# Shaping a minibinder against neurotrophin 4

A tryptophan, its broad indole ring carried on a strand, is the most distinctive residue at this site on neurotrophin 4 from Neopterygii. The site also takes in other strands, loops and a leucine-rich helical stretch.

The target sequence, possibly one domain of the protein: PRVLFSPSPSPPDHPPLLLLLEAGLLTEEEEEEEEEEEERKDQGRAAARGGDGSVCESVSEWVTDKKTAIDNHGRTVAVLPEVQTQTGPLKQYFYETRCRPAGGAPGSAGGAGLSGGACLGVDKRQWVSECKPKQSFVRALTTDANKKKGWRWIRIDTSCVCVLLSRASRN

The starting minibinder, 68 residues long: GRLRRNLRRLVRIAEREKPPDAEPTHNFKILDKKGRRLRVMVYFVSVDNVKTHIYDVDEEGIRLIGKQ

Folding the sequences together gives this model.
């Protein structure tokens, strides 16, 4: 899942383990790639230009400073930054996927819930297009307006998807 | 491969080991990687309590090496 409770003051340098397993991206080859580091670096730069074309660019990162969120009833709840344990605090981190803002640098993330630019590869004569964030619910430790702690479903950004509307043909 | 299969088995073990009052969200962190061996921490988080298990996972299997 996209929520992590971690004793580290820094987020992981890898995506959530379950996402890596589901995507097939966690391979045994990662542990054996030291000798191919130079070749991979060169291929990585070339592959970054020639890989699969996504119609919406997105950025995934660990969010470490989420303070508020919207629950599944539309209410604002406060996100607990940490939980105390016998061995110290655990920080609550969220792995979010957000749209690259229109005109932003490659790899930059927009704000929560913000749309991206027009979809790549779309015939603009026929369609108006927009890259819109898609949200999913995750279970997070939060407090409500009465300061009551509890697990609540909150929305976080989990993808950026193309939305198409017909252009001009609607007179 | 066998490592990926054993990591998926770890997820099922965590579901079975989850305390009744903990959230079903599985909190996994890779603590260390050495070749084909991973050390993984699993957190079971309740409103006022956290329980942790630490496992070593490799191609041969899964071993619990600590609880808190």
């Amino acid at each position: 899942p996209r929520v992590l409770f971690s004793p580290s003051p820094s987020p992981p340098d890898h995506p959530p383990l379950l996402l890596l397993l589901e995507a097939g991206l966690l391979t045994e080859e990662e542990e054996e790639e030291e000798e191919e580091e130079e070749e991979r670096k060169d291929q990585g730069r070339a592959a970054a230009r020639g890989g699969d074309g996504s119609v919406c660019e997105s950025v995934s990162e660990w969010v470490t400073d989420k303070k508020t969120a919207i629950d599944n009833h539309g209410r604002t709840v406060a996100v607990l930054p940490e939980v105390q344990t016998q061995t110290g605090p655990l920080k609550q981190y969220f792995y979010e996927t957000r749209c690259r803002p229109a005109g932003g640098a490659p790899g930059s993330a927009g704000g929560a819930g913000l749309s991206g630019g027009a979809c790549l590869g779309v015939d603009k004569r026929q369609w108006v297009s927009e890259c819109k964030p898609k949200q999913s619910f995750v279970r997070a430790l939060t407090t409500d307006a009465n300061k009551k702690k509890g697990w609540r479903w909150i929305r976080i950004d989990t993808s950026c998807v193309c939305v198409l509307l017909s252009r001009a043909s609607r007179n | 491969g066998r490592l990926r299969r054993n990591l998926r088995r770890l997820v099922r073990i965590a579901e079975r080991e989850k305390p009744p009052d903990a959230e079903p969200t599985h909190n996994f962190k890779i603590l260390d990687k050495k070749g084909r061996r991973l050390r993984v921490m699993v957190y079971f988080v309740s409103v006022d309590n956290v329980k942790t298990h630490i496992y070593d996972v490799d191609e041969e299997g899964i071993r619990l090496i600590g609880k808190q």

All structures and binding effects here are inferred by computation, not observed in experiments. Each variant is compared with the parent, the best design so far. The first parent is the starting design, which cannot be placed reliably on the target.

## 1. H26L

What happens when His26, in the binder's first strand and without known contacts, becomes a nonpolar leucine?

Predicted binding is essentially unchanged. The variant's placement is as uncertain as the parent's, and the change is dropped.

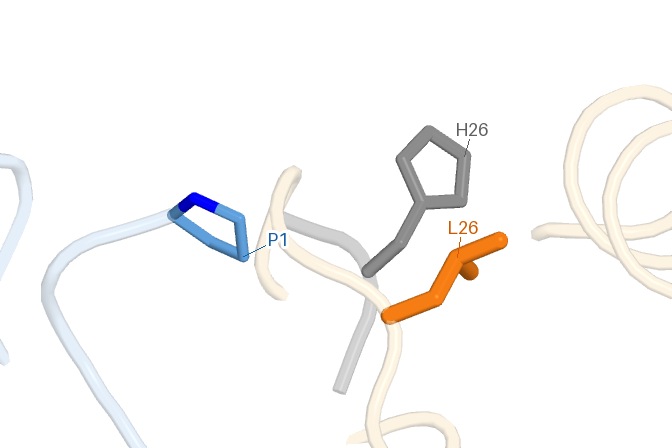
H26L near target Pro1, with the old side chain in gray, the new one in orange and target residues in blue. The close-ups each come from a single predicted structure, whose polar contacts are dashed; the description keeps to bonds found in a majority of the models.

## 2. R8T

Arg8, in the binder's first helix, has no established partner. How does a short, uncharged threonine compare?

The two are predicted to bind about equally. No dependable binding mode emerges, so the arginine stays.

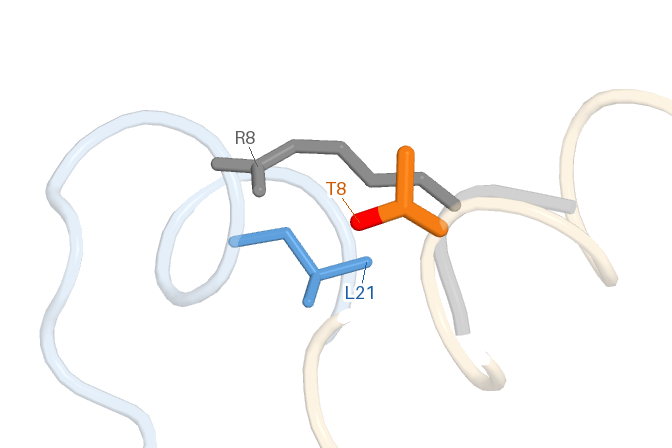
R8T near target Leu21.

## 3. F28Y/R36K

Neither Phe28 in the binder's first strand nor Arg36 in one of its loops has defined contacts. What follows from adding a hydroxyl to the first and swapping the second for lysine?

Predicted binding hardly moves. These conservative changes leave the complex unresolved, and neither is kept.

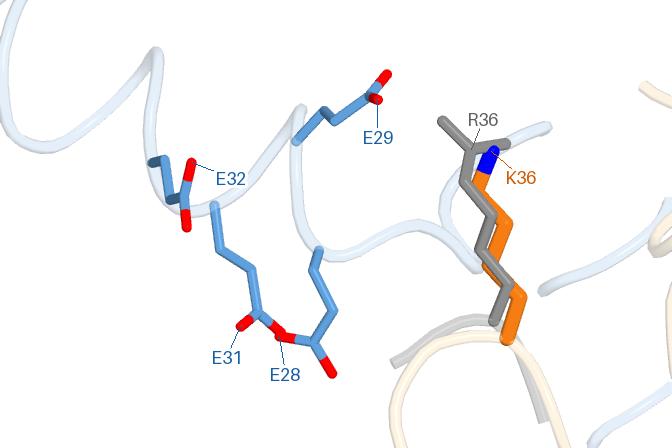
R36K with target Glu28, Glu29, Glu31 and Glu32.

## 4. R4F/E23L

What if two charged binder residues without assigned partners, Arg4 in the first helix and Glu23 in the first strand, both become hydrophobic?

The variant is a comparable predicted binder, and the parent stays. Binder Phe4 grazes target Leu21, while binder Leu23 rests against target Arg139 and Trp151. Contacts can evidently appear in a model without a predicted gain.

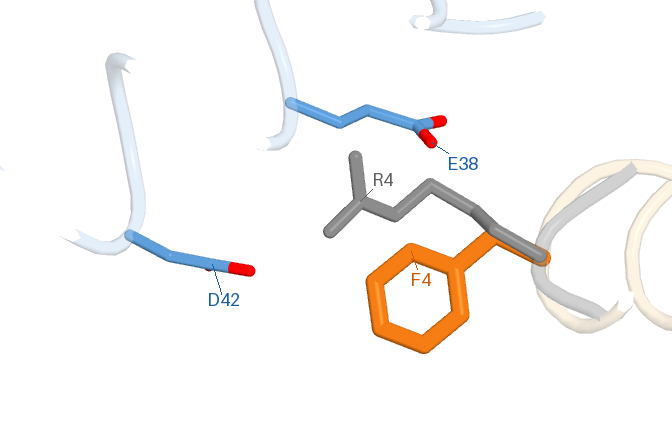
R4F with target Glu38 and Asp42, the old binder superimposed on the new pose.

## 5. Y43F

Does the hydroxyl of Tyr43, in the binder's second strand and so far without a defined partner, matter?

Removing it makes little predicted difference, and the change is set aside. The phenylalanine lies against target Pro7 and Leu90, nonpolar neighbours that either ring could plausibly suit.

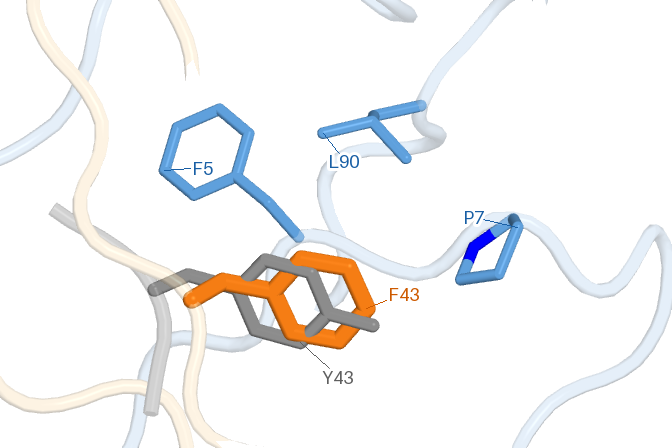
Y43F with target Phe5, Pro7 and Leu90.

## 6. E59R

Binder Glu59 sits in a loop, with no known target contact. What does reversing its charge do?

Predicted binding stays level. Although the target has a long acidic stretch, the arginine brings no reliable placement and is not retained.

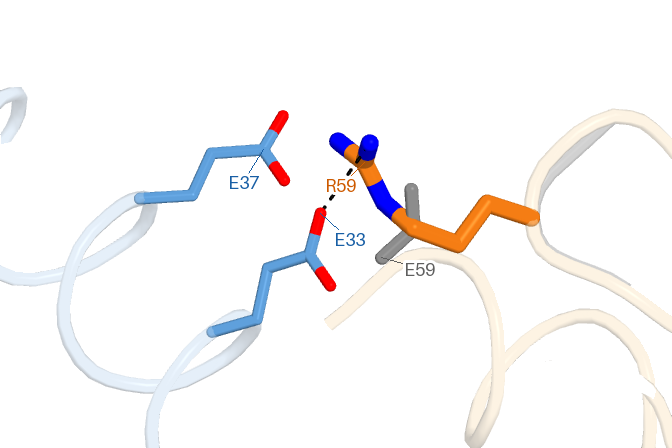
E59R with target Glu33 and Glu37, the old binder superimposed on the new pose.

## 7. N49D

How does the binder respond when Asn49, a loop residue without established contacts, takes on a negative charge as aspartate?

It is predicted to bind much as before. The aspartate finds no lasting partner on the target, which may explain the indifference, and the parent stands.

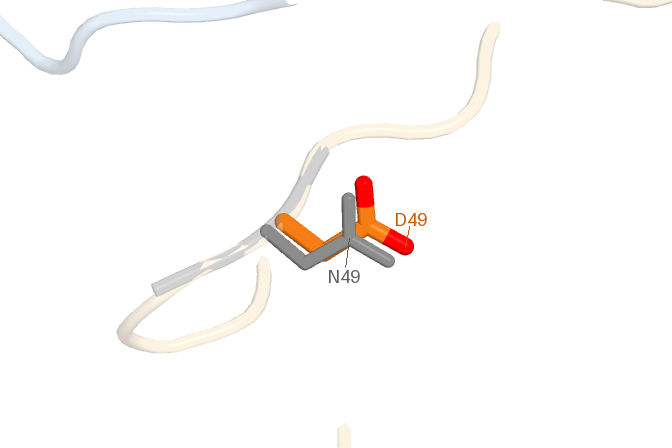
N49D, with no target residue near enough to be drawn.

## 8. N27K

Asn27 lies in the binder's first strand, its partners still undefined. What is the effect of a longer, positively charged lysine?

The change is predicted to diminish binding and is discarded. With neither design placed reliably, the contacts offer no explanation.

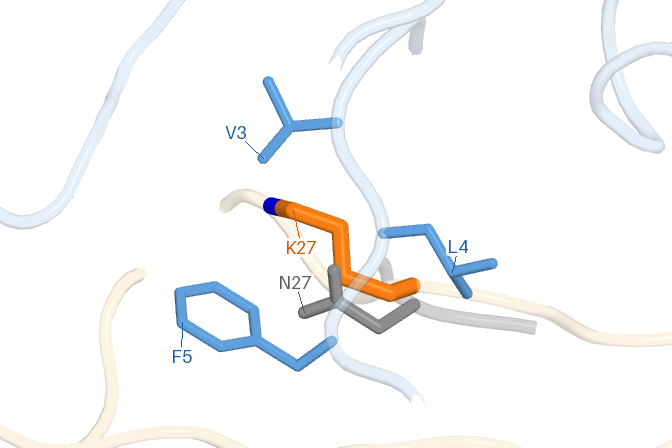
N27K with target Val3, Leu4 and Phe5.

## 9. D48N

What comes of neutralizing Asp48, a binder loop residue with no assigned contact?

Predicted binding is about the same, so the aspartate remains. The asparagine only brushes target Lys149, probably too lightly to matter.

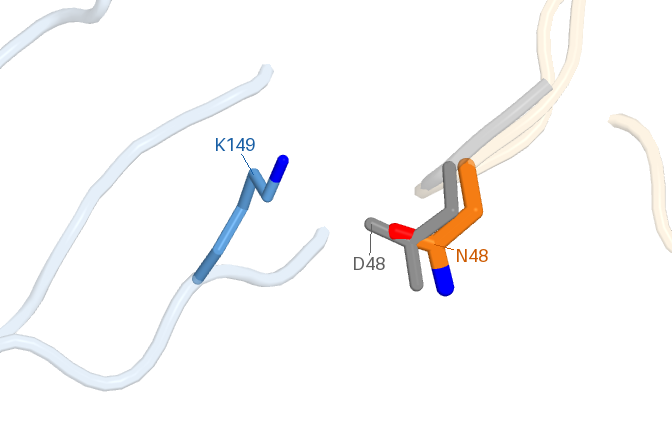
D48N beside target Lys149.

## 10. E23A/F28K

Glu23 and Phe28, both in the binder's first strand, have no settled partners. What if one loses its charge and the other trades its ring for a charge?

The pair has no appreciable predicted effect and is dropped. The complex remains undefined, so this says little about either position in a docked binder.

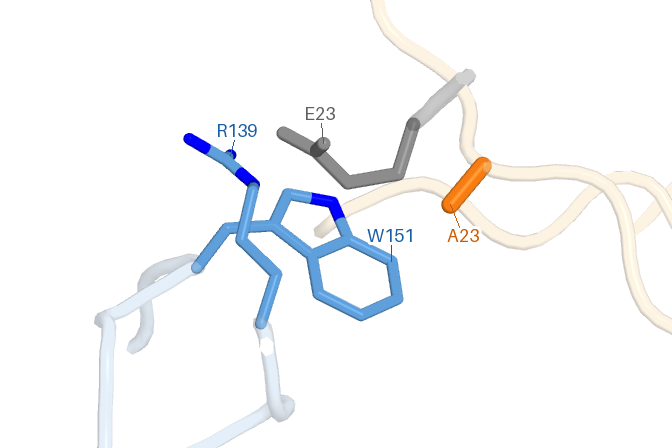
E23A with target Arg139 and Trp151.

## 11. E59K

Does lysine behave differently from arginine as a replacement for Glu59, the binder loop residue without known contacts?

This variant too is predicted to bind about as well as the parent, which stays. The lysine makes no persistent target contact, so neither charge reversal shows a benefit.

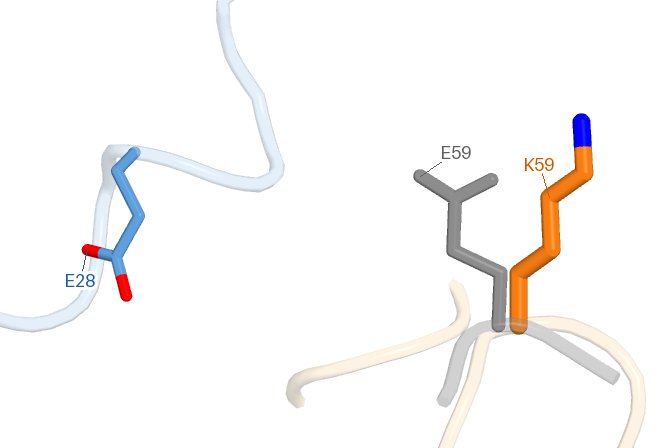
E59K near target Glu28.

## 12. T25F/K29Y

Thr25 and Lys29 have no defined contacts either. What happens when both of these positions in the binder's first strand become aromatic?

The pair is predicted to boost binding greatly, and this variant becomes the parent. Binder Phe25 nestles against target Val3, Phe5 and Trp151, while binder Tyr29 just reaches target Pro7. A phenyl ring can cover that hydrophobic, aromatic patch far better than threonine, making Phe25 the likelier anchor. Neither change is tested alone, however, so the credit belongs to the pair.

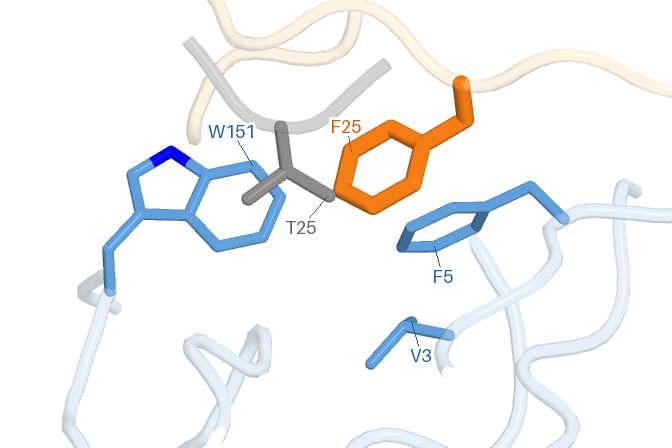
T25F with target Val3, Phe5 and Trp151, the old binder superimposed on the new pose.

## 13. E23L

In the new parent, Glu23 of the binder's first strand forms a salt bridge with target Arg139 and leans on target Trp151. How does leucine fare there?

The variant is a far poorer predicted binder and is rejected. It no longer has a reliable placement on the target. Leucine cannot form the salt bridge, which may help hold this particular parent in position.

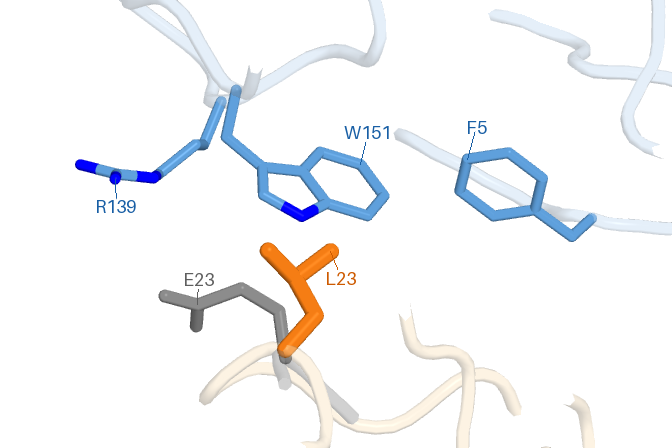
E23L with target Phe5, Arg139 and Trp151.

## 14. I30P

Ile30, in the binder's first strand, has no steady contact with the target. What does proline do in its place?

The variant is predicted to bind better and takes over as parent. Pro30 makes no steady contact either, and binder Val47 loses its contact with target Gly150, so the contacts do not account for the gain. Proline restricts the backbone and might favor a useful binder conformation, but that is conjecture.

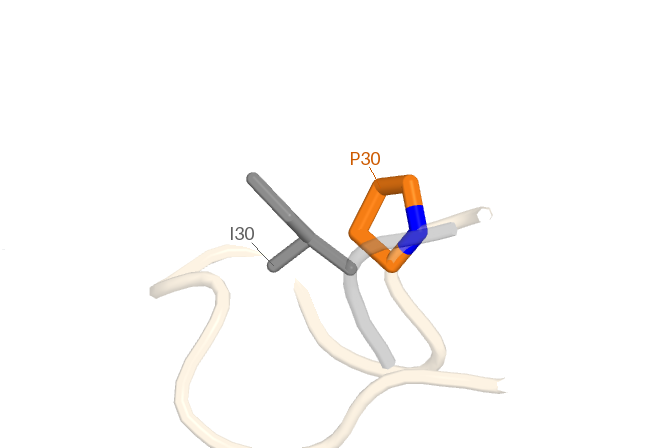
I30P, with no target residue near enough to be drawn.

## 15. Y43L

Tyr43, in the binder's second strand, now lies against target Leu90. What if its ring gives way to leucine?

Predicted binding is sharply diminished, and the tyrosine stays. Leucine still meets target Leu90, but the binder shifts. Its Arg8 loses a hydrogen bond to the backbone of target Leu21, its His26 leaves target Leu17, and its Phe28 moves from target His14 to Leu18. Closer packing of binder Glu23 with target Arg139 does not compensate.

A ring here may help set the binder's position. That would fit the neutral Y43F result, although that change was made in a parent with no settled placement.

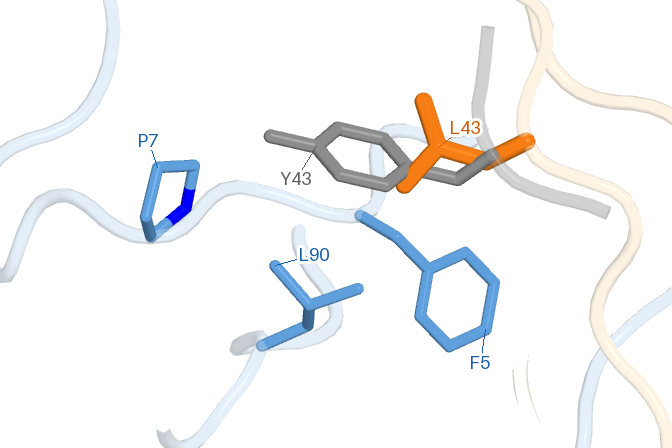
Y43L with target Phe5, Pro7 and Leu90.

## 16. V50L

Val50, in the binder's third strand, sits against target Val83 and Thr85. What difference does leucine's extra carbon make?

The variant is predicted to bind far worse and is not kept. Leucine retains target Thr85 but exchanges target Val83 for Leu90. Binder Tyr43 loses target Leu90 and binder Val45 loses target Val83, though binder Glu23 gains packing with target Arg139. The longer side chain probably crowds its neighbours, whereas compact, strand-favoring valine leaves them room.

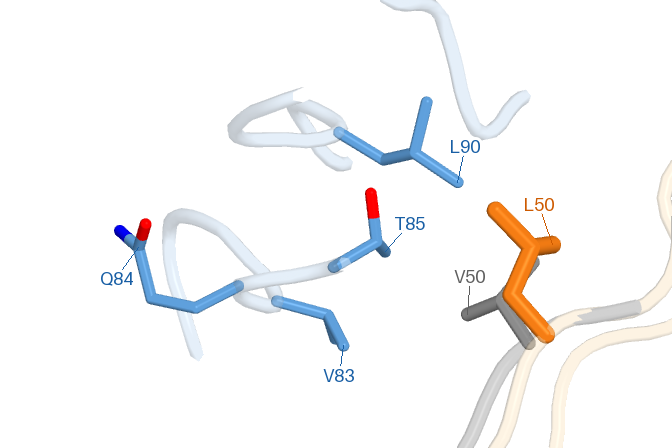
V50L with target Val83, Gln84, Thr85 and Leu90.

## 17. N27A/F28E

In the binder's first strand, Asn27 touches target Leu4, and Phe28 lies against target His14, Leu17 and Leu20. What follows from shortening the first and making the second acidic?

Together the changes are predicted to diminish binding severely, and both are dropped. Binder Ala27 only skims target Leu4 and Phe5. Binder Glu28 contacts target Pro16 and Leu17 and hydrogen-bonds to the backbone of target Leu17 and Leu18.

The binder also shifts. Its Arg8 loses the hydrogen bond to target Leu21, its His26 moves from target Leu17 to Leu18, and its Arg4 and Glu23 gain packing with target Leu26 and Arg139, respectively. A carboxylate is probably a poor substitute for a ring among leucines, but the two changes cannot be separated. The earlier tolerance of lysine at binder position 28 may reflect a parent with no settled interface to lose.

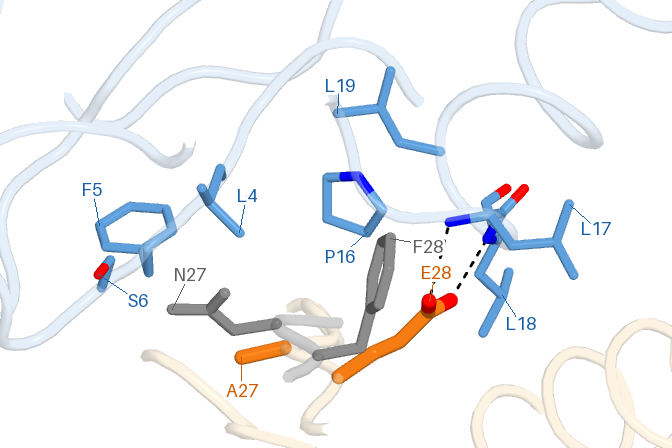
N27A/F28E with target Leu4, Phe5, Ser6, Pro16, Leu17, Leu18 and Leu19.

## 18. E23L

Binder Glu23 still pairs with target Arg139 and touches target Trp151. How does leucine fare in a parent that now carries Pro30?

This time the variant is a better predicted binder and becomes the parent. Leu23 gives up the salt bridge but lies against both target residues, plausibly suiting the indole ring and the hydrocarbon portion of the arginine.

The same change is strongly unfavorable in the predictions for variant 13, whose parent differs only at binder position 30. Perhaps proline steadies the binder enough to make the salt bridge dispensable, though the contacts do not establish this.

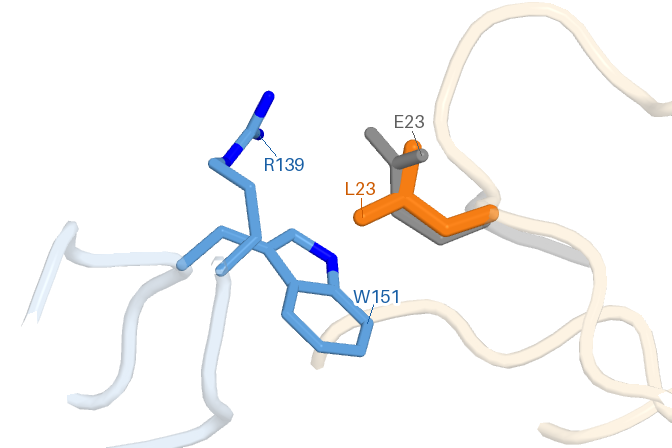
E23L with target Arg139 and Trp151.

## What this target wants

The best design overall carries E23L/T25F/K29Y/I30P. It is predicted to bind far better than the starting design, and its interface is modelled with confidence.

Its sequence: GRLRRNLRRLVRIAEREKPPDALPFHNFYPLDKKGRRLRVMVYFVSVDNVKTHIYDVDEEGIRLIGKQ

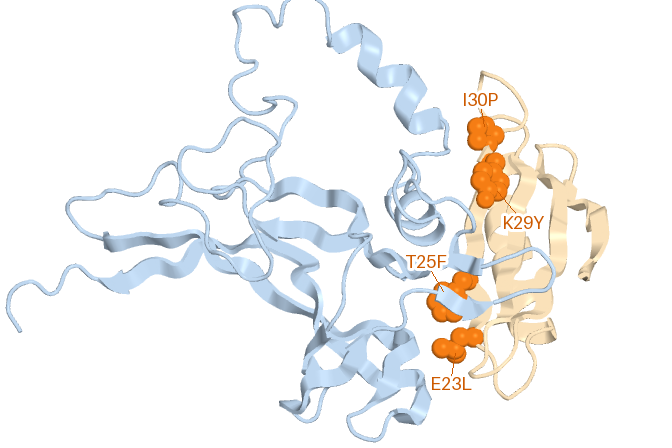
The whole final complex, with the target in pale blue, the binder in pale orange and side chains that differ from the start as orange spheres.

The predictions favor a largely hydrophobic interface built around the binder's first strand. An aromatic ring at binder position 25, introduced together with Tyr29, covers target Val3, Phe5 and Trp151. Binder Phe28 supplies a second ring against target His14, Leu17 and Leu20, while binder His26 and Asn27 meet target Leu17 and Leu4. Leucine at binder position 23 is favored beside target Arg139 and Trp151, but only with Pro30 present.

The other strands favor a ring at binder position 43, against target Leu90, and a compact valine at 50, against target Val83 and Thr85. Binder Val45 adds contact with target Phe5 and Trp151, and binder Val47 with target Lys149. From the binder's first helix, Arg4, Leu7 and Arg8 gather around target Leu21, with Arg8 hydrogen-bonding to its backbone, while Val11 meets target Leu18. These supporting contacts are seen in the model but not tested individually in the docked binder.

The predictions argue against leucine at binder positions 43 or 50, lysine at 27, and alanine at 27 combined with glutamate at 28. Charge changes at binder loop positions 48, 49 and 59 offer no predicted gain in the starting design. As position 23 shows, a verdict reached in one parent may not hold in the next.